The target is the glycerol operon regulatory protein from the bacterium Paenibacillus larvae, or possibly a single domain of it: MTKVVDNMLKTLEKSLDLLEHFTEETPSWGVRELAKKMGLSHSIVYRILATYKKRGYLRQNPDTKKYELGLKFWGFGRLVQVG

The binder is a nanobody, a single antibody domain of 118 residues, and this is the starting design: QVQLVESGGGLVQAGGSLRLSCAASGSTFSFLFMGWYRQAPGKQRDFLAVISKGGDTEYADSVKGRFTISRDNAKNTAYLQMNSLKVEDTAVYYCAAMTISRLRISYWGQGTQVTVSS

Predicted complex (target, then binder):
């Protein structure tokens, strides 16, 4: 494996790990709280959140600016239920 | 332990309106998504509408513009306002809820009958 492939997998792993922080107990996160929780820079966390928001995996509350799981997961859940 | 209970069904004339409610009991948290389905006799259960905890919504094309889903997170309750009802809307209406931990429909209600007469 090349160094470039390893770096891409690490970024993907961080992006997937980020989603796992959304739980019934903590269903919403701000950028600063999540960066602190994950031990990552604010800029890395912000870019991951913005990417997920753009693609519908997360939504951002316009008043609190916190992020929550988006309707993309409802769509996947319907497909899994059918399968 | 967790139960979804629908209410508000009944008999209504075509062109009329009904408001369905779905109250959750036995849960200490708001669901990630709450939604409505319906099933006419001899047919499969059809998706109608879904609402996220944060208020984002999605509708089936067949009901868009006539039905409105909403929710009250503090009461753990979802609502379906149904306007301009048609005879073909006659069905048993089911509430559904999805949790983060399973990311699939985790709970179904028992259903409430809606009958639209011409």
């Amino acid at each position: 494996m090349t160094k470039v492939v390893d770096n891409m997998l690490k970024t993907l792993e961080k992006s997937l790990d980020l989603l796992e922080h959304f739980t019934e107990e903590t269903p919403s996160w701000g950028v600063r709280e999540l960066a602190k929780k994950m031990g990552l820079s604010h800029s890395i966390v912000y870019r991951i959140l913005a990417t997920y928001k753009k693609r519908g995996y997360l939504r951002q509350n316009p008043d609190t600016k916190k992020y929550e799981l988006g309707l993309k997961f409802w769509g996947f859940g319907r497909l899994v239920q059918v399968g | 332990q967790v139960q979804l209970v629908e209410s508000g069904g009944g008999l209504v004339q075509a062109g009329g309106s009904l408001r369905l409610s779905c109250a959750a009991s036995g849960s200490t948290f708001s669901f990630l998504f709450m939604g409505w389905y319906r099933q006419a006799p001899g047919k499969q259960r059809d998706f109608l509408a879904v609402i996220s905890k944060g208020g984002d919504t999605e509708y089936a094309d067949s009901v868009k513009g006539r039905f409105t889903i909403s929710r009250d997170n503090a009461k753990n309750t979802a609502y379906l306002q149904m306007n301009s009802l048609k005879v073909e809307d006659t069905a048993v209406y089911y509430c559904a809820a999805m949790t983060i931990s399973r990311l699939r429909i985790s709970y179904w209600g028992q259903g409430t009958q809606v009958t639209v007469s011409s």

Where do the two meet? Residues are counted straight along each chain, not by an antibody numbering scheme. The target offers a greasy helical patch, with Leu71, Phe73 and Trp74 at its heart and Gly77 and Arg78 close by. Around it lie Arg59, Glu68 and Leu69 on strands, and Glu24, Pro27, Gly70, Gln81, Val82 and Gly83 in loops. The starting binder sets Phe33 of its first loop (CDR1) on the greasy patch. Asp56 of the second loop (CDR2) forms a salt bridge with the target's Arg59, and Ile100 of the third loop (CDR3) sits near Glu24 and Leu69.

Everything here, structures and outcomes alike, comes from computation; no experiment has yet tested any of these effects. At each step, mutations are made to the best design so far, which we call the reference.

## Step 1: Val50 to Ala, Ile100 to Arg, Arg104 to Lys

Would a binder carrying Val50 to Ala, Ile100 to Arg and Arg104 to Lys lose some of its grip on the target? Yes, it is predicted to bind worse, and the reference stays. In the reference, Val50 (CDR2) touches the target's Trp74, Ile100 (CDR3) nestles among Phe22, Thr23, Glu24, Pro27 and Leu69, and Arg104 (CDR3) lies against Gln81. The model cannot place the variant reliably, so its new contacts are unknown. Putting a charge where greasy Ile100 sat may be part of the trouble, but three mutations came together.

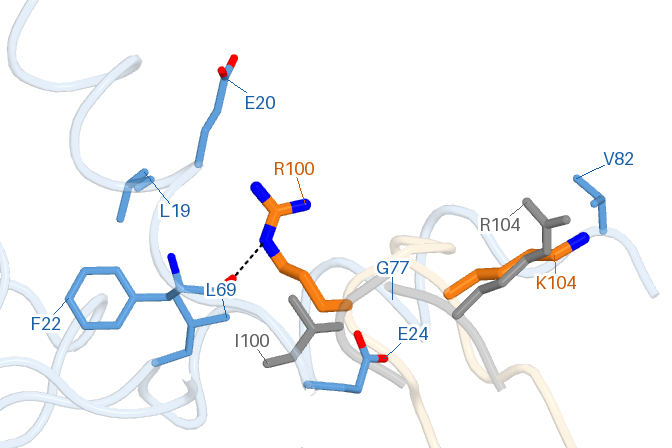
Ile100 to Arg and Arg104 to Lys, old side chains gray and new ones orange, near the target's Glu24, Leu69 and Val82 in blue. Here and below, any dashes link polar atoms that lie close in one sampled model; only those that persist from model to model count as bonds in the text.

## Step 2: Ser52 to Ile, Lys53 to Glu, Ile100 to Tyr

Suppose someone claims that Ser52 to Ile, Lys53 to Glu and Ile100 to Tyr together make a better binder than the reference. Do you agree? Disagree: the prediction is worse binding, and the reference is kept. Ser52 and Lys53, both in CDR2, only graze the target, so they had little contact to lose. Ile100 is well buried against the target, and its backbone hydrogen-bonds to Glu24. A bulkier, more polar Tyr may fit there less well. With no dependable pose, that remains a guess.

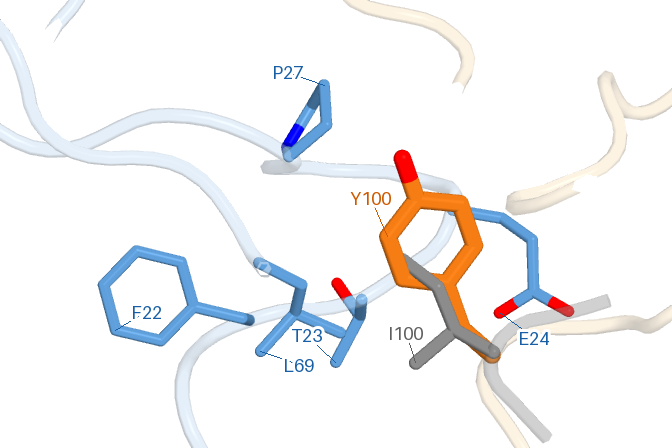
Ile100 to Tyr, beside the target's Glu24, Pro27 and Leu69.

## Step 3: Gly54 to Phe

What does Gly54 to Phe do to predicted binding? Improvement. The variant becomes the new reference. Gly54, in CDR2, has no side chain and meets the target only through a backbone hydrogen bond to Arg59. Phe54 no longer shows that bond, but its ring rests on Arg59 and Glu68. Elsewhere, the binder's Arg104 now reaches Val80. The likely reason for the gain is that a large side chain covers surface that glycine left bare.

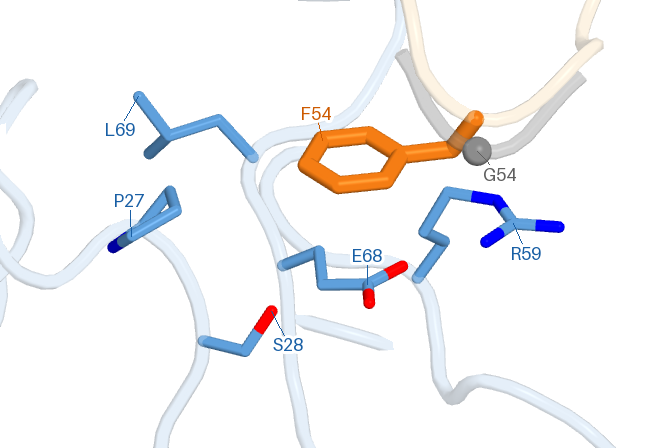
Gly54 to Phe, with the target's Arg59 and Glu68 nearby.

## Step 4: Thr99 to Arg, Ile100 to Phe, Arg104 to Met

Does binding rise when Thr99 to Arg, Ile100 to Phe and Arg104 to Met, all in CDR3, join the reference? No, it is predicted to fall a long way, and the reference is unchanged. Before the change, Thr99 barely meets Glu24, Ile100 sits on Thr23, Glu24 and Leu69, and Arg104 lies on Val80. Afterwards no trustworthy pose emerges. The old contacts alone don't explain so large a drop, and nothing here tells us which mutation is to blame.

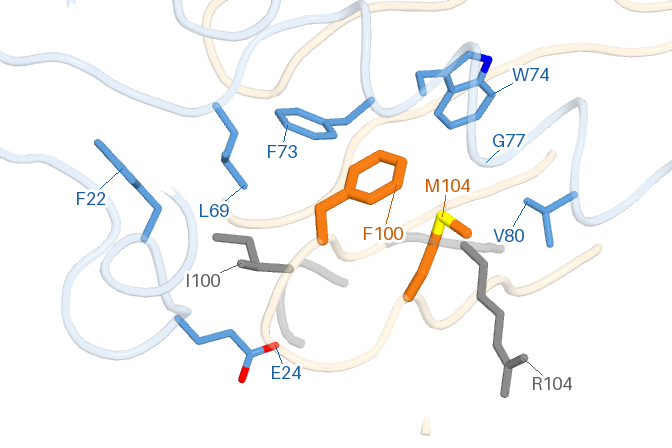
Ile100 to Phe and Arg104 to Met, among the target's Glu24, Leu69, Trp74 and Val80.

## Step 5: Phe29 to Tyr, Glu58 to Met, Arg104 to Met

Were the binder to carry Phe29 to Tyr, Glu58 to Met and Arg104 to Met, how would it fare against the reference? Likely better, the model says, so all three are carried forward. Tyr29 (CDR1) keeps the old contacts with Glu24 and Glu25, and Met104 keeps Val80. The visible change is in CDR2, where Glu58 only brushed Leu71 and Met58 now lies on Trp74. Swapping a charge for a greasy side chain plausibly suits that aromatic neighbor, though the three mutations were never separated.

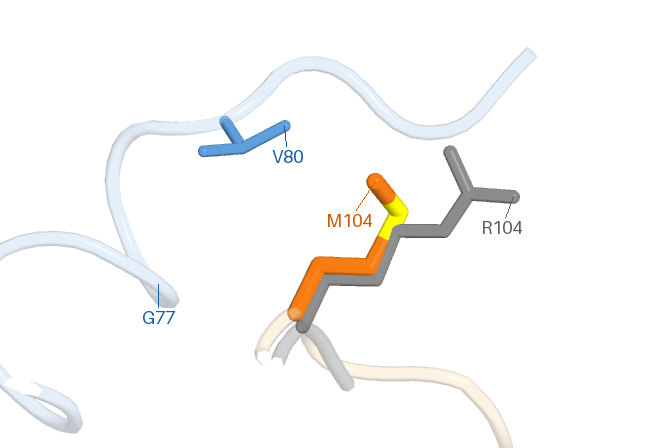
Arg104 to Met, facing the target's Gly77 and Val80.

## Step 6: Phe33 to Trp, Thr99 to Ile, Leu103 to Ile

Would Phe33 to Trp, Thr99 to Ile and Leu103 to Ile hurt the binder's grip? Yes, badly, by prediction; the reference stands. Phe33 touches Leu71, Phe73 and Trp74, the center of the target's greasy patch, and Leu103 (CDR3) also leans on Phe73. Thr99 has little contact. Trp is aromatic too, but larger, and may not fit the space Phe33 fills. The variant has no confident placement, and the three mutations share the result.

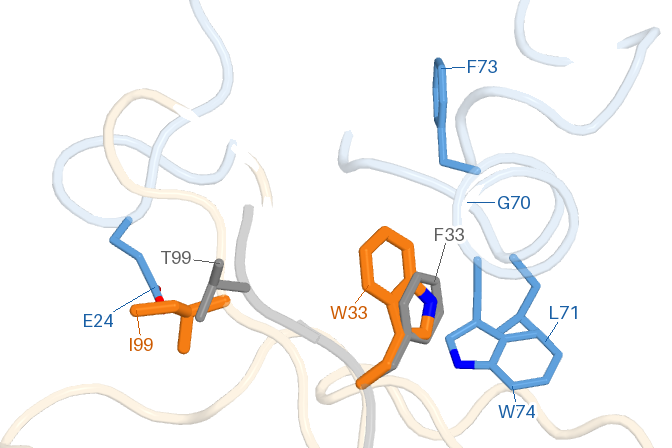
Phe33 to Trp and Thr99 to Ile, near the target's Glu24, Leu71, Phe73 and Trp74.

## Step 7: Phe33 to Tyr, Asp56 to Glu, Ser101 to Ile

Here is another claim to weigh: Phe33 to Tyr, Asp56 to Glu and Ser101 to Ile give a better binder than the reference. Agree? No, predicted binding is far worse, and nothing is carried forward. Each mutation looks modest. Tyr is Phe plus a hydroxyl, and Glu keeps the charge with which Asp56 bridges to Arg59. Ser101 (CDR3) had offered a backbone hydrogen bond to Glu24. Perhaps the added polar group is unwelcome in the greasy patch, but the pose is unreliable and the blame can't be divided.

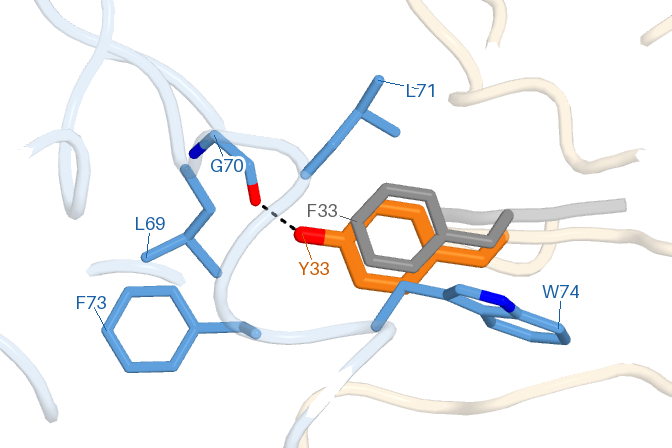
Phe33 to Tyr, against the target's Leu71, Phe73 and Trp74.

## Step 8: Ile105 to Leu

What verdict describes the predicted effect of Ile105 to Leu? Decline, and a steep one, so the reference keeps its isoleucine. Ile105, near the end of CDR3, lies against Trp74. Leu105 loses that contact and only skims Val82. The two side chains are equally large and equally greasy, so the difference presumably lies in their shape.

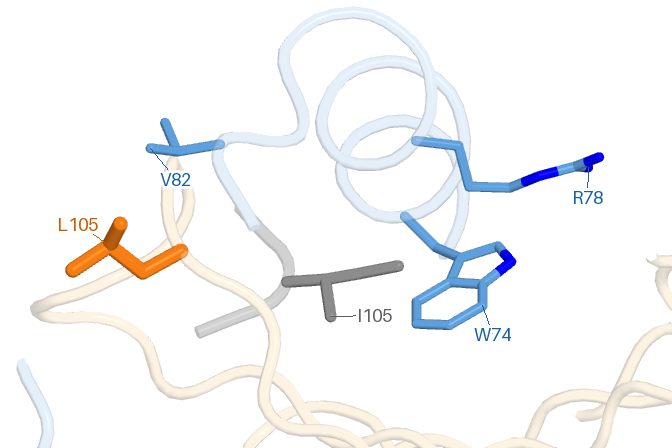
Ile105 to Leu, between the target's Trp74 and Val82.

## Step 9: Val50 to Arg, Lys53 to Val, Ile100 to His

Does binding rise after Val50 to Arg, Lys53 to Val and Ile100 to His? No, it is predicted to fall far, and the reference remains. Val50 rests on Trp74, while Ile100 contacts Thr23, Glu24 and Leu69; Lys53 scarcely meets Pro27. Two greasy contacts are thus swapped for polar or charged side chains, a plausible source of the loss. The model finds no convincing pose to confirm it.

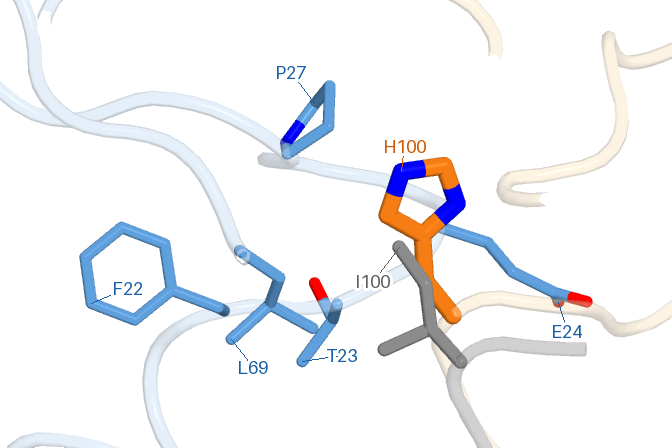
Ile100 to His, beside the target's Thr23, Glu24 and Leu69.

## Step 10: Phe54 to Ile, Thr99 to Ser, Ile100 to Glu

How would the binder compare with the reference if it carried Phe54 to Ile, Thr99 to Ser and Ile100 to Glu? Likely much worse, by prediction, so the reference holds. Phe54 had covered Arg59 and Glu68, and Ile100 sits beside the target's Glu24. Placing a second negative charge next to Glu24 should invite repulsion, which may contribute. The smaller Ile54 changed at the same time, and no reliable pose shows what either does.

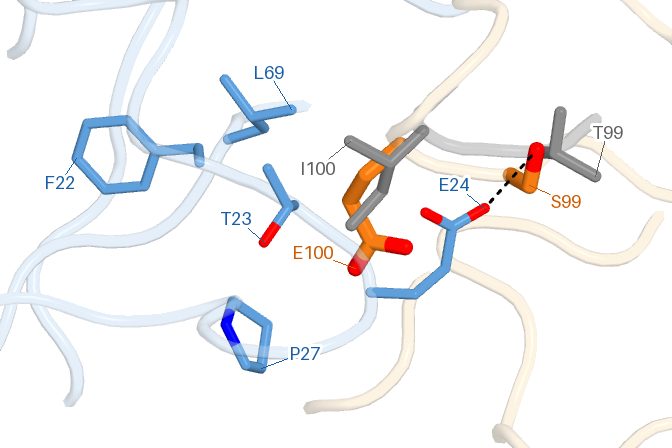
Ile100 to Glu and Thr99 to Ser, near the target's Glu24 and Leu69.

## Step 11: Phe33 to Leu, Met98 to Leu, Thr99 to Tyr

Would Phe33 to Leu, Met98 to Leu and Thr99 to Tyr weaken the binder's hold? Yes, strongly, the model predicts, and the reference is retained. This time there is a pose to inspect, and the binder has shifted in it. Leu33 keeps Leu71 and Trp74 but loses Phe73. Leu98 (CDR3) keeps Trp74 but loses Gly77, and Tyr99 finds no lasting partner. Val50 and Met58 gain contact with Leu71, and Met58 with Gly75, yet Tyr29 lets go of Glu24 and Glu25, and Leu32 of Leu69. The smaller, non-aromatic Leu33 may hold the patch less firmly.

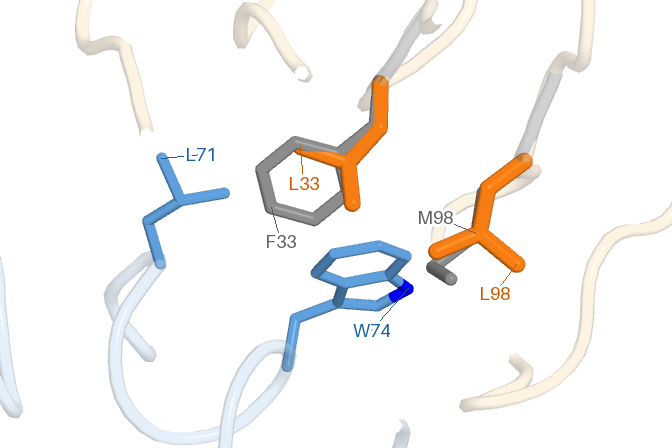
Phe33 to Leu and Met98 to Leu at the target's Leu71 and Trp74, with the old binder laid onto the new pose.

## Step 12: Ile100 to Phe

Ile100 to Phe, now on its own: is it a better binder than the reference, agree or disagree? Disagree; it is predicted to bind worse, and Ile100 stays. Phe100 keeps Thr23, Glu24 and Leu69 and even adds Pro27. What disappears is a pair of backbone hydrogen bonds to Glu24, one from residue 100 and one from Ser101. The larger ring probably costs more in those bonds than it earns in contact.

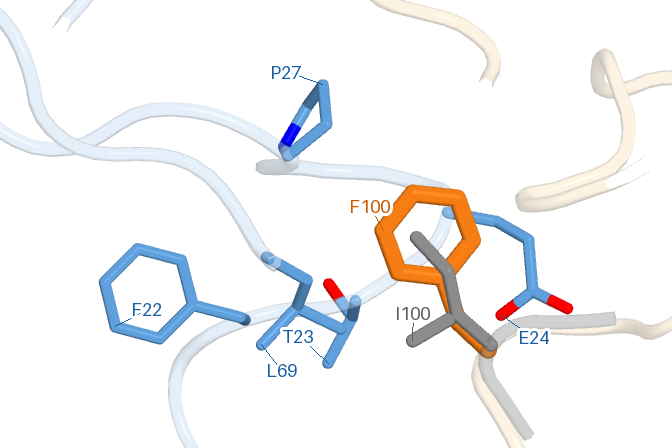
Ile100 to Phe, among the target's Thr23, Glu24, Pro27 and Leu69.

## Step 13: Ala96 to Asn, Thr99 to Arg, Ile100 to Phe

The same Phe100 returns, now with Ala96 to Asn and Thr99 to Arg. What verdict fits the predicted effect? Improvement, and a large one: this is the new reference. Arg99 forms a salt bridge with Glu24, where Thr99 barely touched it, while Phe100 now only grazes that residue. Met98 gains Arg78, and Met104 gains Gly77 and a backbone hydrogen bond with Val82. Contacts from Tyr29 to Glu24 and Glu25, and from Leu32 to Leu69, are lost. Opposite charges meeting at Glu24 probably help. Residue 96 touches nothing on the target, so its role stays unclear.

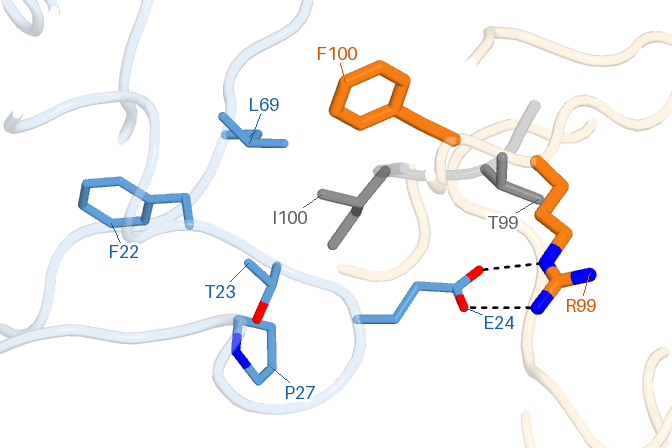
Ile100 to Phe and Thr99 to Arg, around the target's Glu24 and Leu69.

## Step 14: Phe54 to His, Asp56 to Asn, Ser101 to Tyr

Does binding rise after Phe54 to His, Asp56 to Asn and Ser101 to Tyr? No, it is predicted to fall, and the reference stays. Phe54 now covers Pro27, Arg59 and Glu68 and has a backbone hydrogen bond to Arg59; His54 keeps only Pro27 and Glu68. Asn56 still touches Arg59 and Leu71, but without a charge it cannot keep the salt bridge. Tyr101 adds little. New contacts from Leu32 to Leu69 and Leu103 to Val82 evidently don't make up for the weakened hold on Arg59.

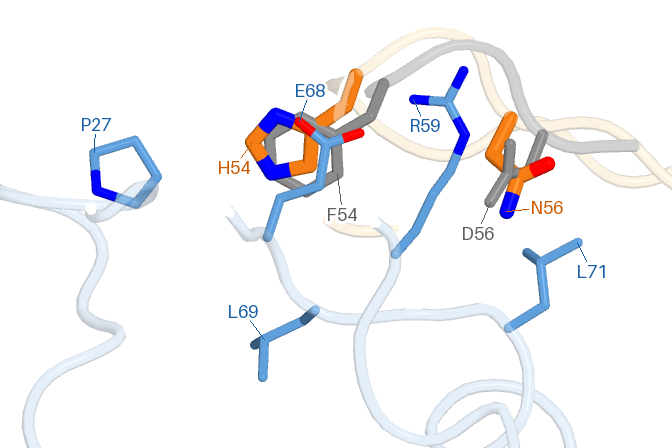
Phe54 to His and Asp56 to Asn, by the target's Pro27, Arg59, Glu68 and Leu71.

## Step 15: Leu32 to Phe

If Leu32 to Phe were added, how would the binder fare beside the reference? Likely far worse, by prediction, so Leu32 is kept. That may surprise you: Leu32 (CDR1) barely meets Leu69, whereas Phe32 contacts both Leu69 and Glu24. But Met98 lets go of Trp74 and moves to Gln81. Perhaps the bulkier ring disturbs its neighbors, though the contacts only partly account for so large a loss.

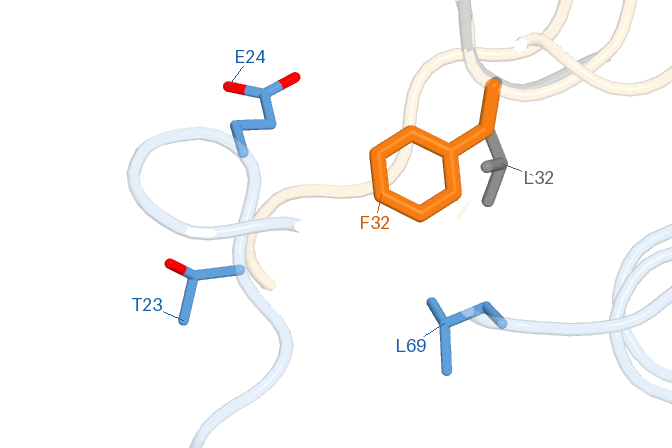
Leu32 to Phe, next to the target's Glu24 and Leu69.

## Step 16: Phe33 to Gln

Would Phe33 to Gln, made alone, hurt the grip on the target? Yes, severely, the prediction says, and the reference is unchanged. Phe33 still sits on Leu71, Phe73 and Trp74. Gln is polar and has no ring, a poor match for such a greasy surface, and the model can no longer place the binder with confidence. No other mutation shares the blame here.

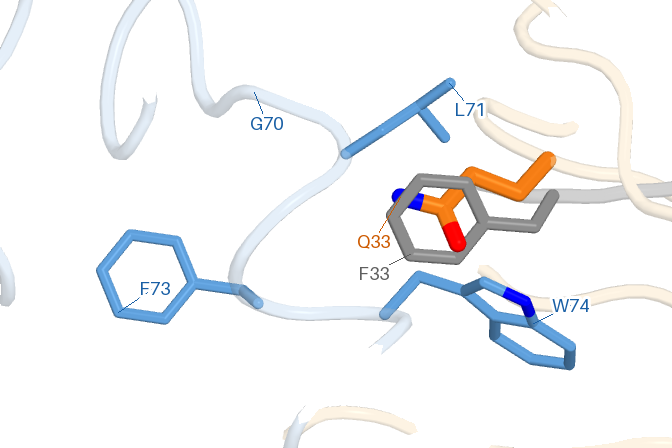
Phe33 to Gln, at the target's Leu71, Phe73 and Trp74.

## Step 17: Phe54 to Gly

Now Phe54 goes back to the original Gly. Would you agree that this binds better than the reference? Disagree; it is predicted to bind worse, and Phe54 remains. Gly54 keeps the backbone hydrogen bond to Arg59 but loses the side-chain contacts with Pro27, Arg59 and Glu68. Leu32 regains Leu69 and Phe33 adds Gly70, apparently too little to offset the missing ring.

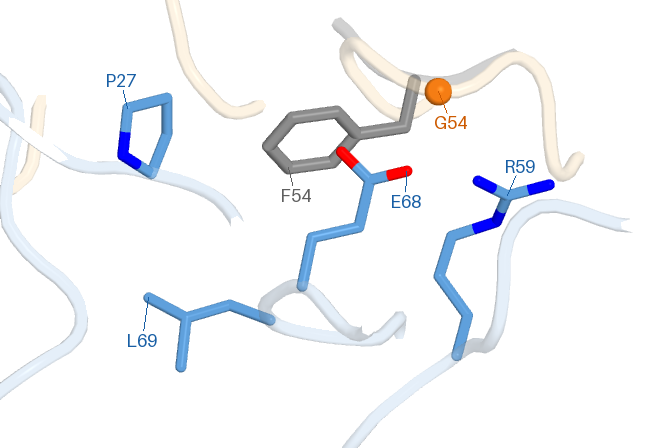
Phe54 to Gly, facing the target's Pro27, Arg59 and Glu68.

## Step 18: Phe33 to Asp, Asp56 to Gly, Met98 to Phe

One word again: what do Phe33 to Asp, Asp56 to Gly and Met98 to Phe do to predicted binding? Decline, by a wide margin, and the reference stands. Asp33 would put a charge on the greasy patch, and Gly56 has no side chain with which to bridge to Arg59. Either could plausibly do harm. Met98 had touched Trp74 and Arg78, and what Phe98 does there is unknown, since the pose is not dependable.

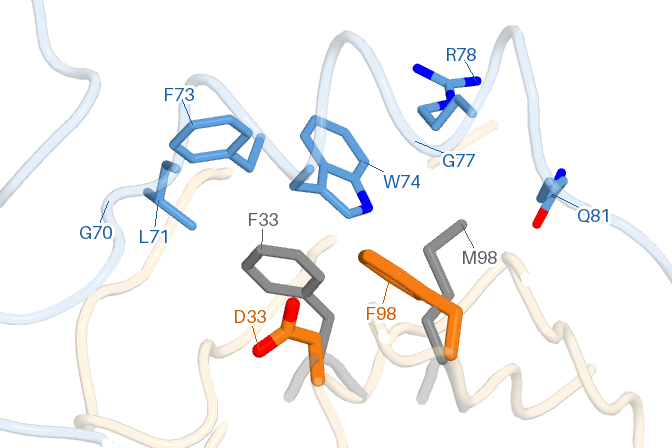
Phe33 to Asp and Met98 to Phe near the target's Leu71, Phe73, Trp74 and Arg78, with the variant laid onto the earlier design's pose.

## Step 19: Phe33 to Val, Ser101 to Lys, Ile105 to Trp

Does binding rise with Phe33 to Val, Ser101 to Lys and Ile105 to Trp? No, it is predicted to fall far, and the reference is kept. Val33 holds on to Trp74 but loses Leu71 and Phe73, as a smaller side chain might. Lys101 still only brushes Glu24. Trp105 gains a firmer contact with Val82, and Leu103 joins it there, but Met98 leaves Trp74 and Arg78 for Gln81. The three mutations can't be told apart.

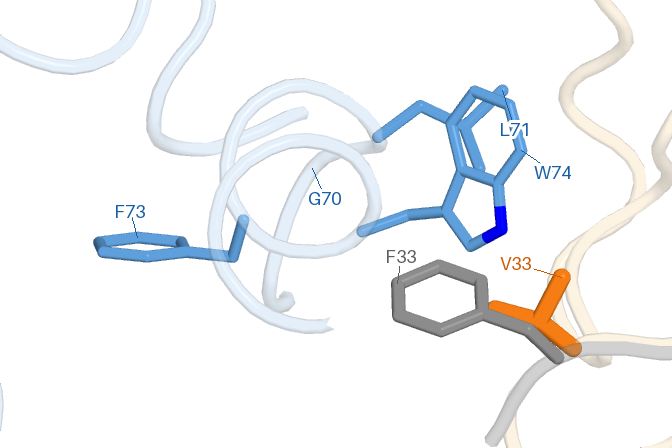
Phe33 to Val, against the target's Leu71, Phe73 and Trp74.

## What this target wants from a binder

The best design overall is the one from step 13, predicted to bind far better than the start: QVQLVESGGGLVQAGGSLRLSCAASGSTYSFLFMGWYRQAPGKQRDFLAVISKFGDTMYADSVKGRFTISRDNAKNTAYLQMNSLKVEDTAVYYCNAMRFSRLMISYWGQGTQVTVSS

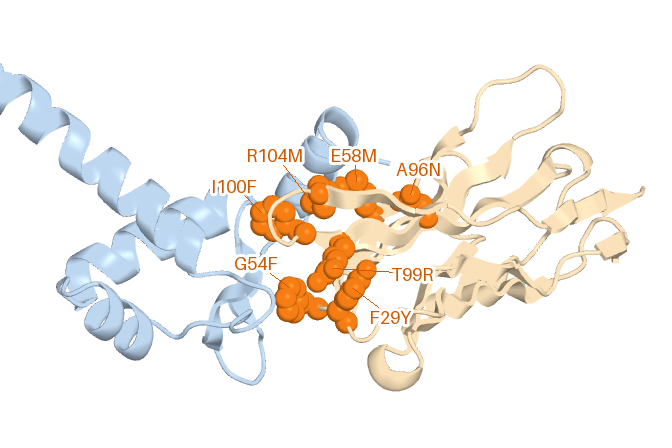
The whole complex, target in pale blue and binder in pale orange, with the side chains that differ from the start as orange spheres.

Which positions carry the interface? The predictions favor Phe at 33, on the target's Leu71, Phe73 and Trp74. Trp, Tyr, Leu, Gln, Asp and Val all fare far worse there, though only Gln was tried alone. Around this center they favor greasy side chains: Val50, Met58 and Met98 in the final design, with Phe47 of the framework on Trp74. The evidence for each of these is shared with other mutations.

At 54, Phe beats Gly in both directions, each time as a single change, and it covers Pro27, Arg59 and Glu68. Beside it, Asp56 pairs with Arg59; Glu, Asn and Gly appear there only in losing groups, so keeping Asp is the cautious choice.

Near the target's Glu24, a positive charge looks useful, as with Arg99, but context matters. Arg99 and Phe100 lose in step 4 and win in step 13, in a different background and with Asn96. Phe100 alone also loses. The predictions therefore favor that group as a whole, not any one member.

What should be avoided? Small changes of shape can be costly: Ile105 to Leu and Leu32 to Phe each bring a large predicted loss alone. Polar or charged groups on the greasy patch look risky, and so does giving up the partners of Arg59 and Glu24.